Target, a urea ABC transporter sequence from Klebsiella pneumoniae, possibly a single domain: MQTIDIGILLSTEGTYSHLANSTLLGARHALEEINADPAYPFQLRARHINPAGELAAYSEAVSTFIAHGIRHIFGTITSASRKEIIPDLEQHNLLLWYGCPYEGFESCEQVVYLGGCPNQTLLPLLRLALDMFGIAPG

Starting binder, a 116-residue nanobody (VHH): EVKLVESGGGLVQPGGSLRLSCAASGSIASIDSVGWYRQTPGKQRDLVADIYIDGDTKYGDSVKGRFTISRDNTKNTVYLQMNSLKPEDTAVYYCYGWKFLSGEYWGQGTQVTVSS

Folding the sequences together gives this model.
């Protein structure tokens, strides 16, 4: 059974803490549903880091994800936090799955812009990521 | 709530060995991973080793091949065997636990000093 490690990078303190906490609960349900499905030949394992609204802590969190073998990160919320980590994403060939709206004023190959705020339905986002990279149910 | 307490730190000569222990007050089997970070003054904490509930392990690049992490669920304890110690391994070593949604658990730290 292969384990796929993913990161969740959301500040559970500050202005968007309610959205972040709701998104984390949705992520737990999505992971449980995927991991219970015998059609998948793998298990997902998520690590959440709370930068507490501190921009420098976002960069530190990305370093921690790299140390744990994580190459797919789900988050962030604010444009500032997204832009803070783009250099790290590019340098280390990581993907950020960004589910919150943005106004189209950036383009980065390492950011998947999903156009919505799927705080209640992380499962479709995870399934989309798995489908895009050809990880098929077994 | 899980509380983590480190032991086994101390002074050792280069090339020597130490074994750190991290004892949990709650069930360690309820935590998704337990491991070790280390910190030198003025620097960020670096991952040393981590062991997941399924037995999978991760190591920092600078300690691979020299350090081994293991877990004994019956004793609620995680061990870090440190061999071939170098002066650059000198740091405060923190036991670190992580559980999805609950967050992080940190021990108080134990000093390891590698010096001739």
């Amino acid at each position: 059974m292969q384990t796929i490690d993913i990161g969740i990078l959301l500040s559970t303190e500050g202005t968007y803490s309610h959205l972040a906490n709701s998104t984390l609960l949705g992520a737990r349900h999505a992971l449980e549903e995927i991991n219970a499905d015998p059609a998948y030949p793998f298990q997902l394992r998520a690590r959440h880091i709370n930068p507490a609204g501190e921009l420098a802590a976002y960069s530190e969190a990305v370093s921690t994800f790299i140390a744990h073998g994580i190459r797919h990160i789900f988050g962030t919320i604010t444009s500032a936090s997204r832009k803070e980590i783009i250099p790290d994403l590019e340098q280390h060939n990581l993907l950020l799955w960004y589910g919150c709206p943005y106004e189209g004023f950036e383009s980065c190959e390492q950011v998947v812009y999903l156009g919505g705020c799927p705080n209640q339905t992380l499962l479709p986002l995870l399934r989309l990521a798995l489908d895009m990279f050809g990880i098929a149910p077994g | 709530e899980v509380k983590l307490v480190e032991s086994g730190g101390g002074l050792v000569q280069p090339g020597g060995s130490l074994r750190l222990s991290c004892a949990a007050s709650g069930s360690i089997a309820s935590i998704d991973s337990v491991g070790w970070y280390r910190q030198t003054p003025g620097k960020q904490r670096d991952l040393v080793a981590d062991i997941y509930i399924d037995g999978d392990t991760k190591y920092g690049d600078s300690v691979k091949g020299r350090f081994t992490i293991s877990r004994d669920n019956t004793k609620n304890t995680v061990y870090l065997q440190m061999n071939s110690l170098k002066p650059e391994d000198t740091a405060v070593y923190y036991c670190y636990g992580w559980k999805f949604l609950s967050g992080e658990y940190w021990g108080q730290g134990t000093q390891v000093t590698v010096s001739s």

The site spanned target strands bearing Asp5, Ile8 and Arg45 through His48, and helices bearing Leu24, Arg28, Ala67 and His68. The binder's CDR1 and CDR2 faced the two strand arginines, its framework Tyr37 and Leu47 met His68, and its CDR3 reached toward Ile8 and Leu24. Numbering is sequential along each chain, not an antibody scheme, and all changes were in the binder. Every structure and effect on binding came from computation, not experiment.

With S33N/D56Y/L101Y in place, the binder was predicted to fall far short of the starting design, the initial running best. Ser33 had hydrogen-bonded to the target's Arg47, Asp56 had formed a salt bridge with its Arg45, and Leu101 had rested on its Leu24, Leu25 and Arg28. The mutant could not be placed reliably, and no one change could be blamed.

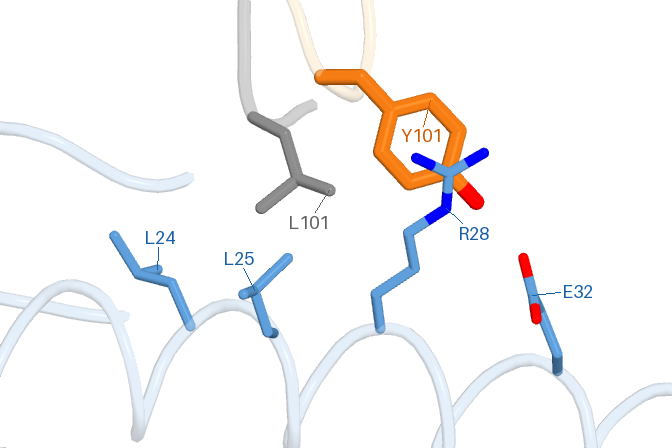
L101Y laid onto the earlier pose near target Leu24, Leu25 and Arg28, with the old side chain gray, the new one orange and target residues blue. Dashes in these pictures mark polar contacts in a single prediction; the description keeps to bonds found in a majority of the models.

As far as predicted binding went, D56W was detrimental. Tryptophan could not retain the salt bridge that Asp56 in CDR2 made with the target's Arg45. The mutant's pose was uncertain, but lost charge pairing and added bulk were both plausible causes.

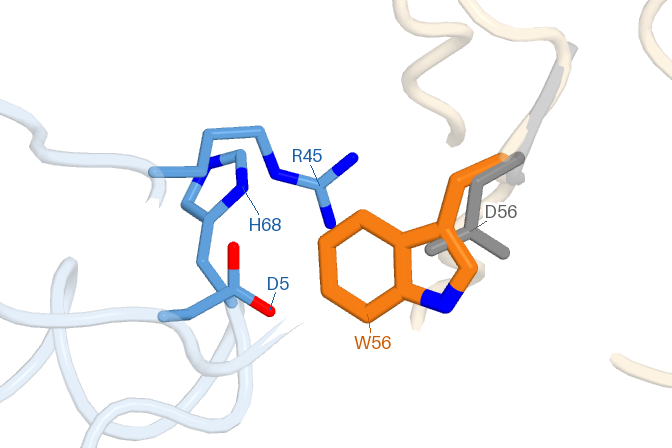
D56W laid onto the earlier pose near target Asp5, Arg45 and His68.

Binding-wise, the Y52I/D54E/Y96F mutant was computed to be severely impaired. The binder's Tyr52 had lain against the target's Arg45, which Asp54 only grazed, and both tyrosines had hydrogen-bonded to the target's Arg47. Removing two hydroxyls together may have left that arginine short of partners, though no dependable structure emerged.

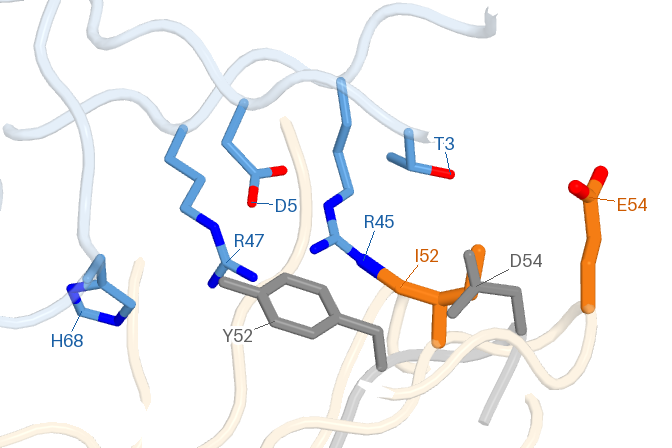
Y52I and D54E with target Arg45, Arg47 and His68.

With D50T in place, the model had the binder underperforming the running best. Asp50 in CDR2 had paired with the target's Arg47 and leaned on its His68. Threonine's contacts were unresolved, but a neutral hydroxyl was probably a poor substitute for a carboxylate beside arginine.

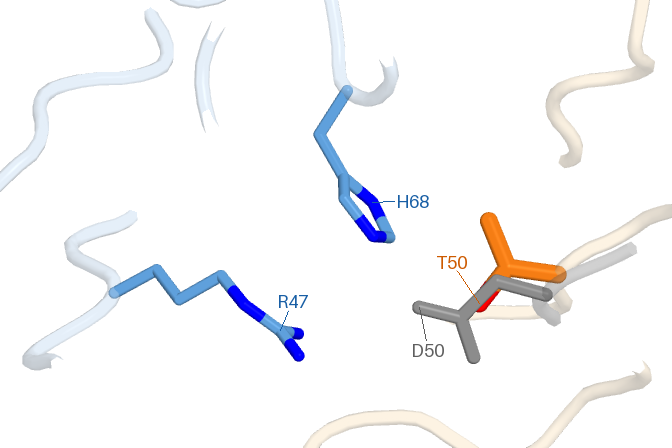
D50T with target Arg47 and His68.

For modelled binding, S33F/Y52H/W98S was highly detrimental. It altered three neighbours of the target's Arg47, including Trp98 in CDR3, which had covered that arginine and hydrogen-bonded to the backbone of the target's His48. Serine offers little such surface, but with three changes and no trustworthy pose the cause stayed open.

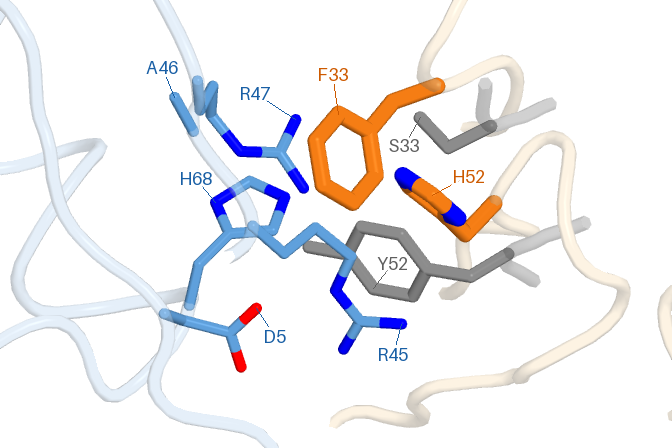
S33F and Y52H with target Arg45, Arg47 and His68.

The S33N mutant was predicted to be greatly impaired in binding. Ser33 in CDR1 had hydrogen-bonded to the target's Arg47, and the asparagine version found no convincing pose. Since asparagine also forms hydrogen bonds, polarity alone was evidently insufficient; its amide NH2 may have been unwelcome beside a donor-rich arginine.

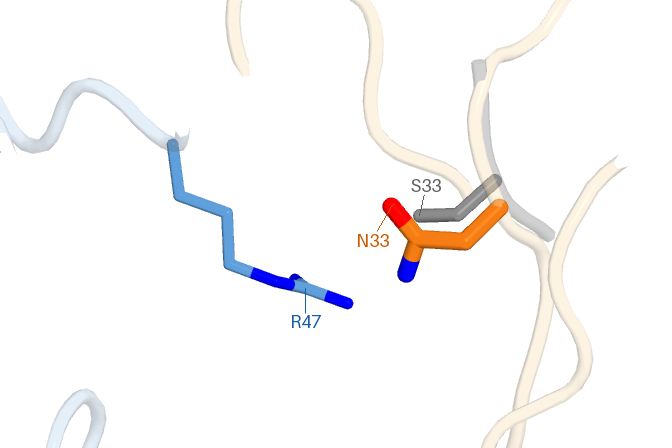
S33N with target Arg47.

With D50V in place, the binder was expected to trail the running best by a wide margin. Like threonine, valine gave up the salt bridge to the target's Arg47 and left the pose unsettled. It also lacks a hydroxyl, which may explain the steeper drop at this polar spot.

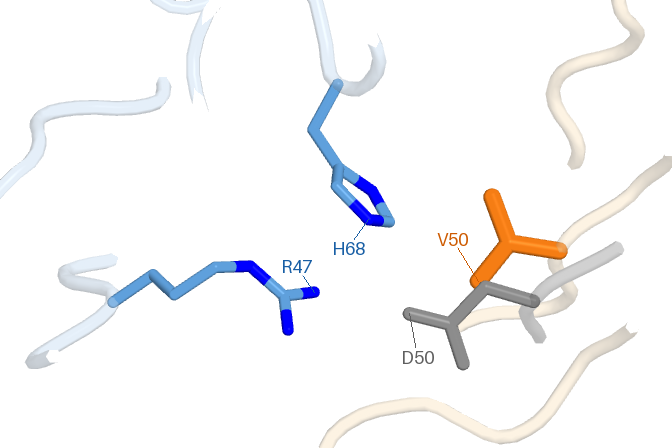
D50V with target Arg47 and His68.

As far as computed binding went, S33E/Y52R/D54K was very harmful. It replaced the binder's Ser33 and Tyr52, both hydrogen-bonded to the target's Arg47, and brought two positive charges close to the target's Arg45. Repulsion was a reasonable suspicion, but the complex was too uncertain to confirm it or to judge the glutamate separately.

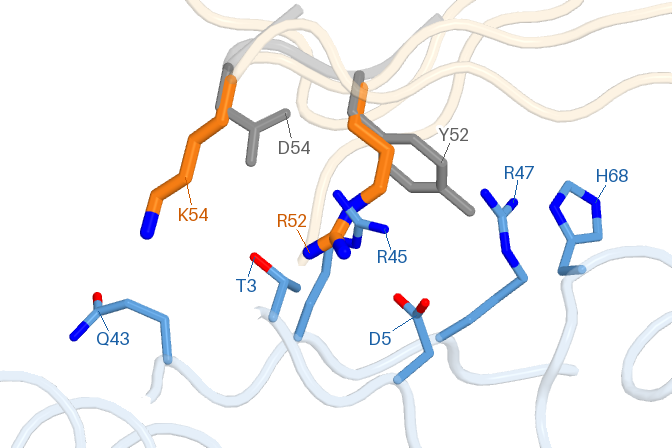
Y52R and D54K laid onto the earlier pose near target Asp5, Arg45 and Arg47.

Binding-wise, the F100I mutant was modelled as much weaker. Phe100 in CDR3 had nestled against the target's Ile8 and Arg28. Isoleucine is also hydrophobic, yet yielded no reliable placement, suggesting that the ring's reach or flat shape mattered.

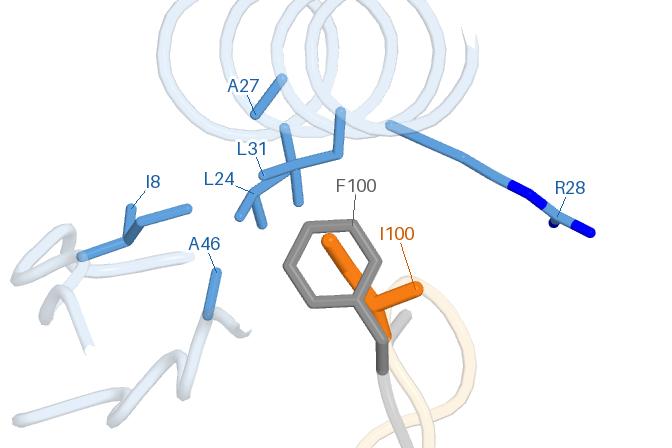
F100I with target Ile8, Arg28, Leu31 and Ala46.

With W98F in place, the binder was predicted to outbind the running best. Trp98 had lain on the target's Arg47 and His48 and hydrogen-bonded to the His48 backbone. Phenylalanine lost that bond but kept both packing contacts and added the target's Ala46, so the smaller ring perhaps sat more snugly on the strand. This mutant became the running best.

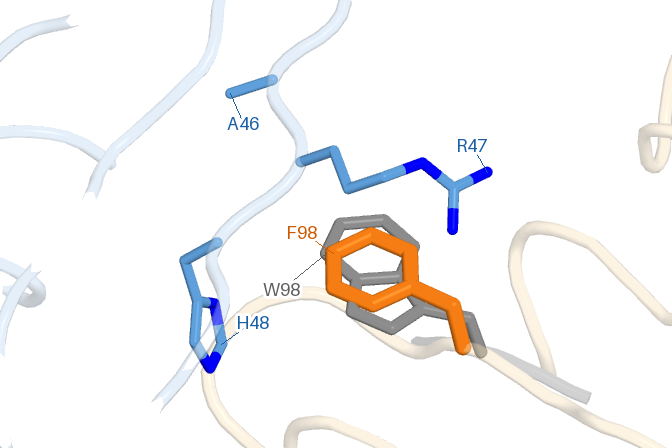
W98F with target Ala46, Arg47 and His48.

For predicted binding, S102N was neutral. Ser102 in CDR3 had only brushed the target's His48, and asparagine made no lasting contact, as might be expected at the interface's edge. The binder's Lys58 came to rest on the target's His68 without evident benefit, and the change was not kept.

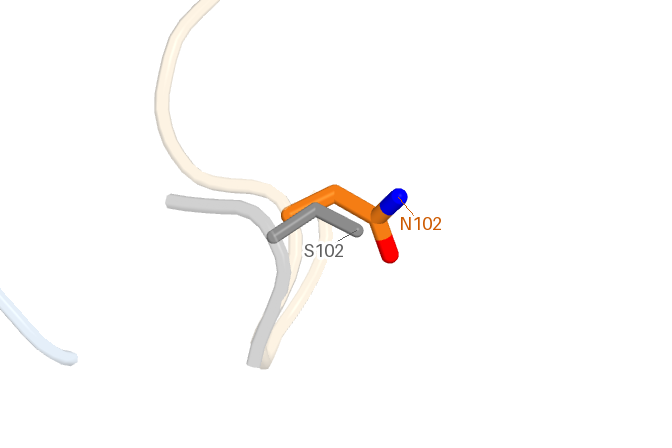
S102N, with no target residue close enough to be drawn.

Binding-wise, the S33D/F98Y/E104D mutant was computed to be improved. Asp33 turned serine's hydrogen bond with the target's Arg47 into a salt bridge. Tyr98 still covered that arginine and regained a hydrogen bond to the target's His48 backbone, though it lost phenylalanine's packing on Ala46 and His48. Asp104 let go of the target's Ile49. Elsewhere, the binder's Lys58 settled on the target's His68, and its Tyr52 stopped hydrogen-bonding to Arg47. The added charge pair was an appealing explanation, but no change was isolated. All three were carried forward as the running best.

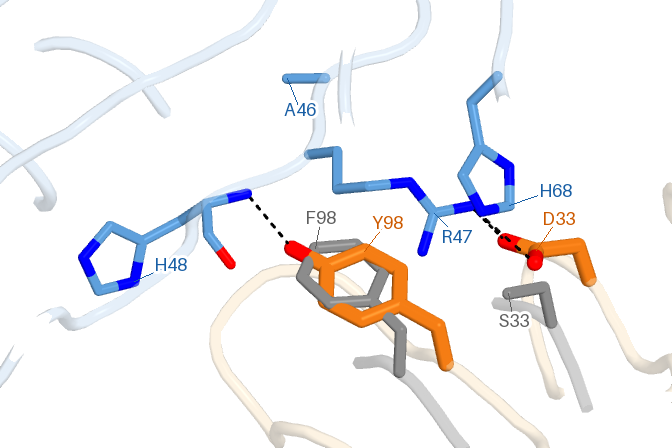
F98Y and S33D with target Ala46, Arg47, His48 and His68.

With D54W/K58N/L101V in place, the binder was predicted to lag far behind the running best. By then the binder's Asp54 formed a salt bridge with the target's Arg45, and Lys58 formed one with its Asp5 despite lying near the positive Arg45. Losing both pairs while shortening Leu101 probably outweighed any relief of repulsion, though no clear binding mode remained to inspect.

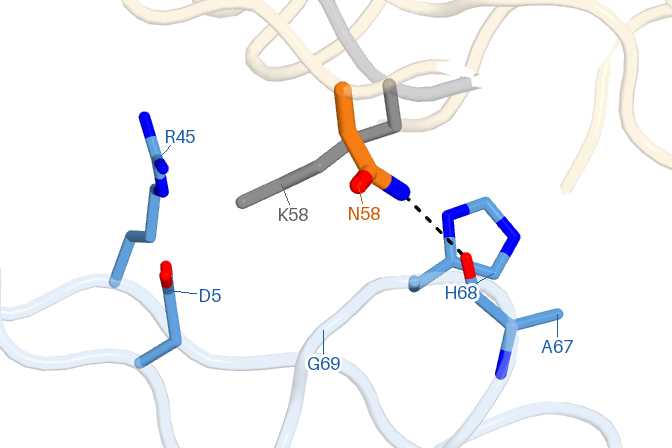
K58N with target Asp5, Arg45 and His68.

As far as modelled binding went, Y52W/D56W/L101K was strongly detrimental. It included D56W, already unfavorable alone, and enlarged Tyr52, which now lay on the target's Arg45 and hydrogen-bonded to its His68. It also put a positive charge where Leu101 had touched the target's Leu24 and Arg28. Crowding and repulsion were both conceivable, but the pose was undetermined.

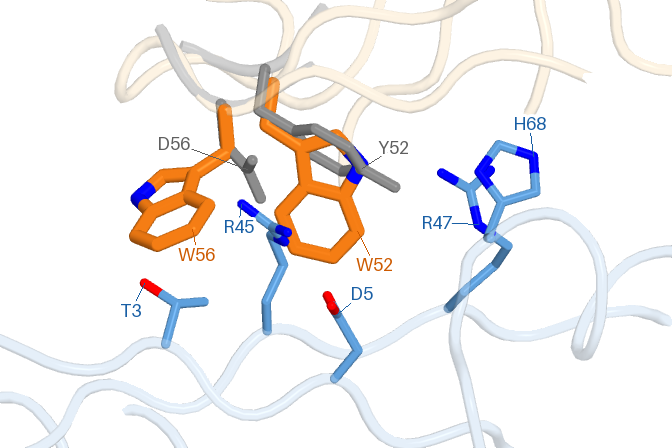
Y52W and D56W laid onto the earlier pose near target Arg45, Arg47 and His68.

The D33K/Y52W/L101W mutant was expected to bind far more weakly. It reversed the charge that had paired with the target's Arg47 and enlarged the side chains facing its Arg45 and Leu24. Lysine beside arginine was an obvious suspect, although without a credible pose the tryptophans could not be cleared.

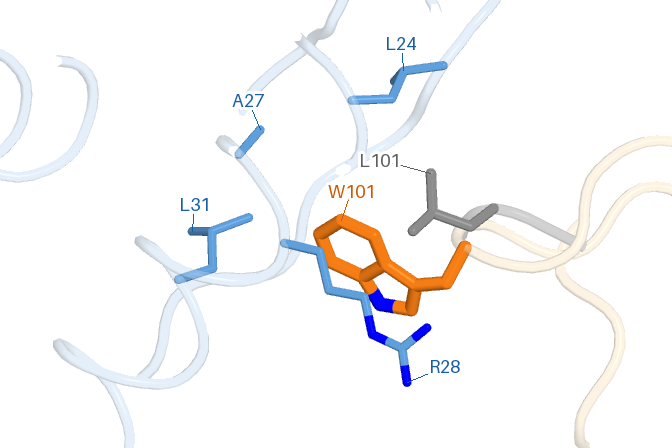
L101W with target Leu24, Arg28 and Leu31.

With Y98L in place, the binder fell well below the running best in the predictions. Leucine could supply neither tyrosine's flat face against the target's Arg47 nor its hydrogen bond to the His48 backbone, and its placement was unclear. Because phenylalanine had worked without that bond, the missing ring was the likelier cause.

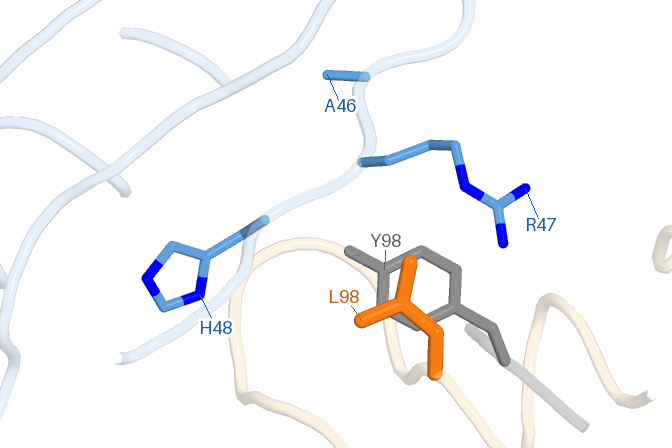
Y98L with target Ala46, Arg47 and His48.

For computed binding, Y96N was neutral. Tyr96 in CDR3 had hydrogen-bonded to the target's Arg47, whereas asparagine made no persistent contact, and the binder's Asp50 also lost a hydrogen bond to the target's His68. Possibly the binder's Asp33 and Asp50 already satisfied the arginine. The running best kept Tyr96.

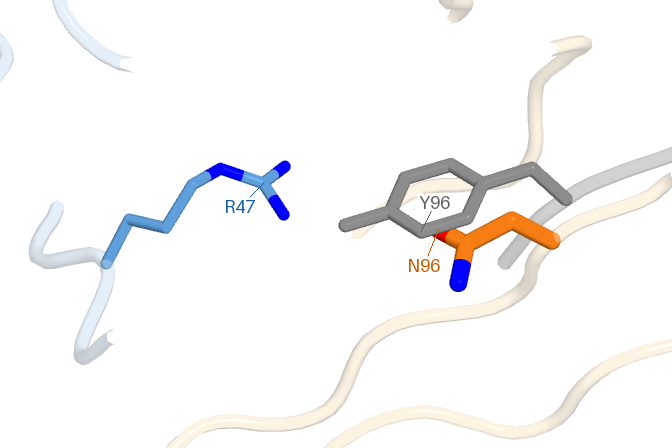
Y96N with target Arg47.

Binding-wise, the Y52Q/Y98D/F100Y mutant was predicted to be badly impaired. It removed the rings lying on the target's Arg45 and Arg47 and added a hydroxyl to Phe100, by then surrounded by the target's Ile8, Arg28, Leu31, Ala46 and His48. No firm pose resulted. Losing the ring at binder position 98 may have been enough, as with leucine, but the changes could not be separated.

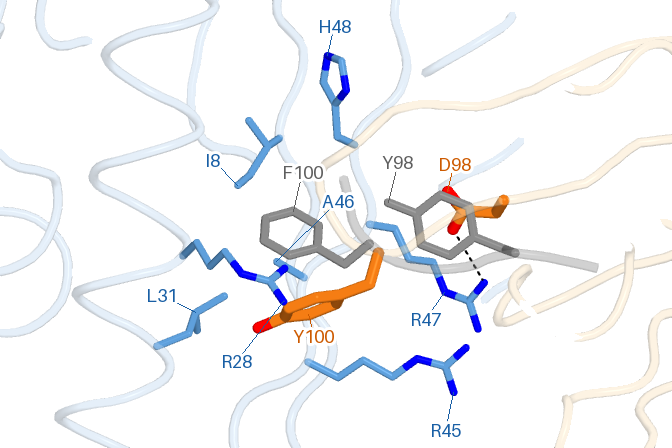
F100Y and Y98D with target Ile8, Arg28, Leu31, Arg47 and His48.

The best design overall carried S33D/W98Y/E104D relative to the start. It was predicted to bind far better than the starting design, with moderate confidence in the modelled interface.

Its sequence: EVKLVESGGGLVQPGGSLRLSCAASGSIASIDDVGWYRQTPGKQRDLVADIYIDGDTKYGDSVKGRFTISRDNTKNTVYLQMNSLKPEDTAVYYCYGYKFLSGDYWGQGTQVTVSS

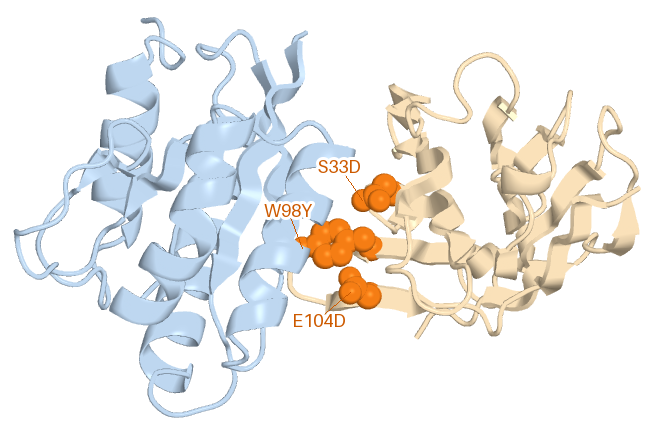
The whole final complex, with the target pale blue, the binder pale orange and side chains that differ from the start as orange spheres.

The predictions favored a binder that met the target's Arg45 and Arg47 with acids and aromatic rings. In the best design, the binder's Asp33 and Asp50 paired with Arg47, and its Asp54 and Asp56 with Arg45; single changes supported the aspartates at 50 and 56 most directly. Binder position 98 favored phenylalanine or tyrosine over the target's Arg47, and position 100 favored phenylalanine in the largely hydrophobic patch around the target's Ile8. The binder's Tyr52, Lys58 and Leu101, and its framework Tyr37 and Leu47, completed the interface but were never varied alone. Binder positions 96 and 102 tolerated asparagine.

The predictions argued against asparagine at binder position 33, uncharged replacements at 50, tryptophan at 56 and aliphatic side chains at 98 or 100. Extra positive charge near the target's arginines also looked unfavorable, though it was only tried alongside other changes.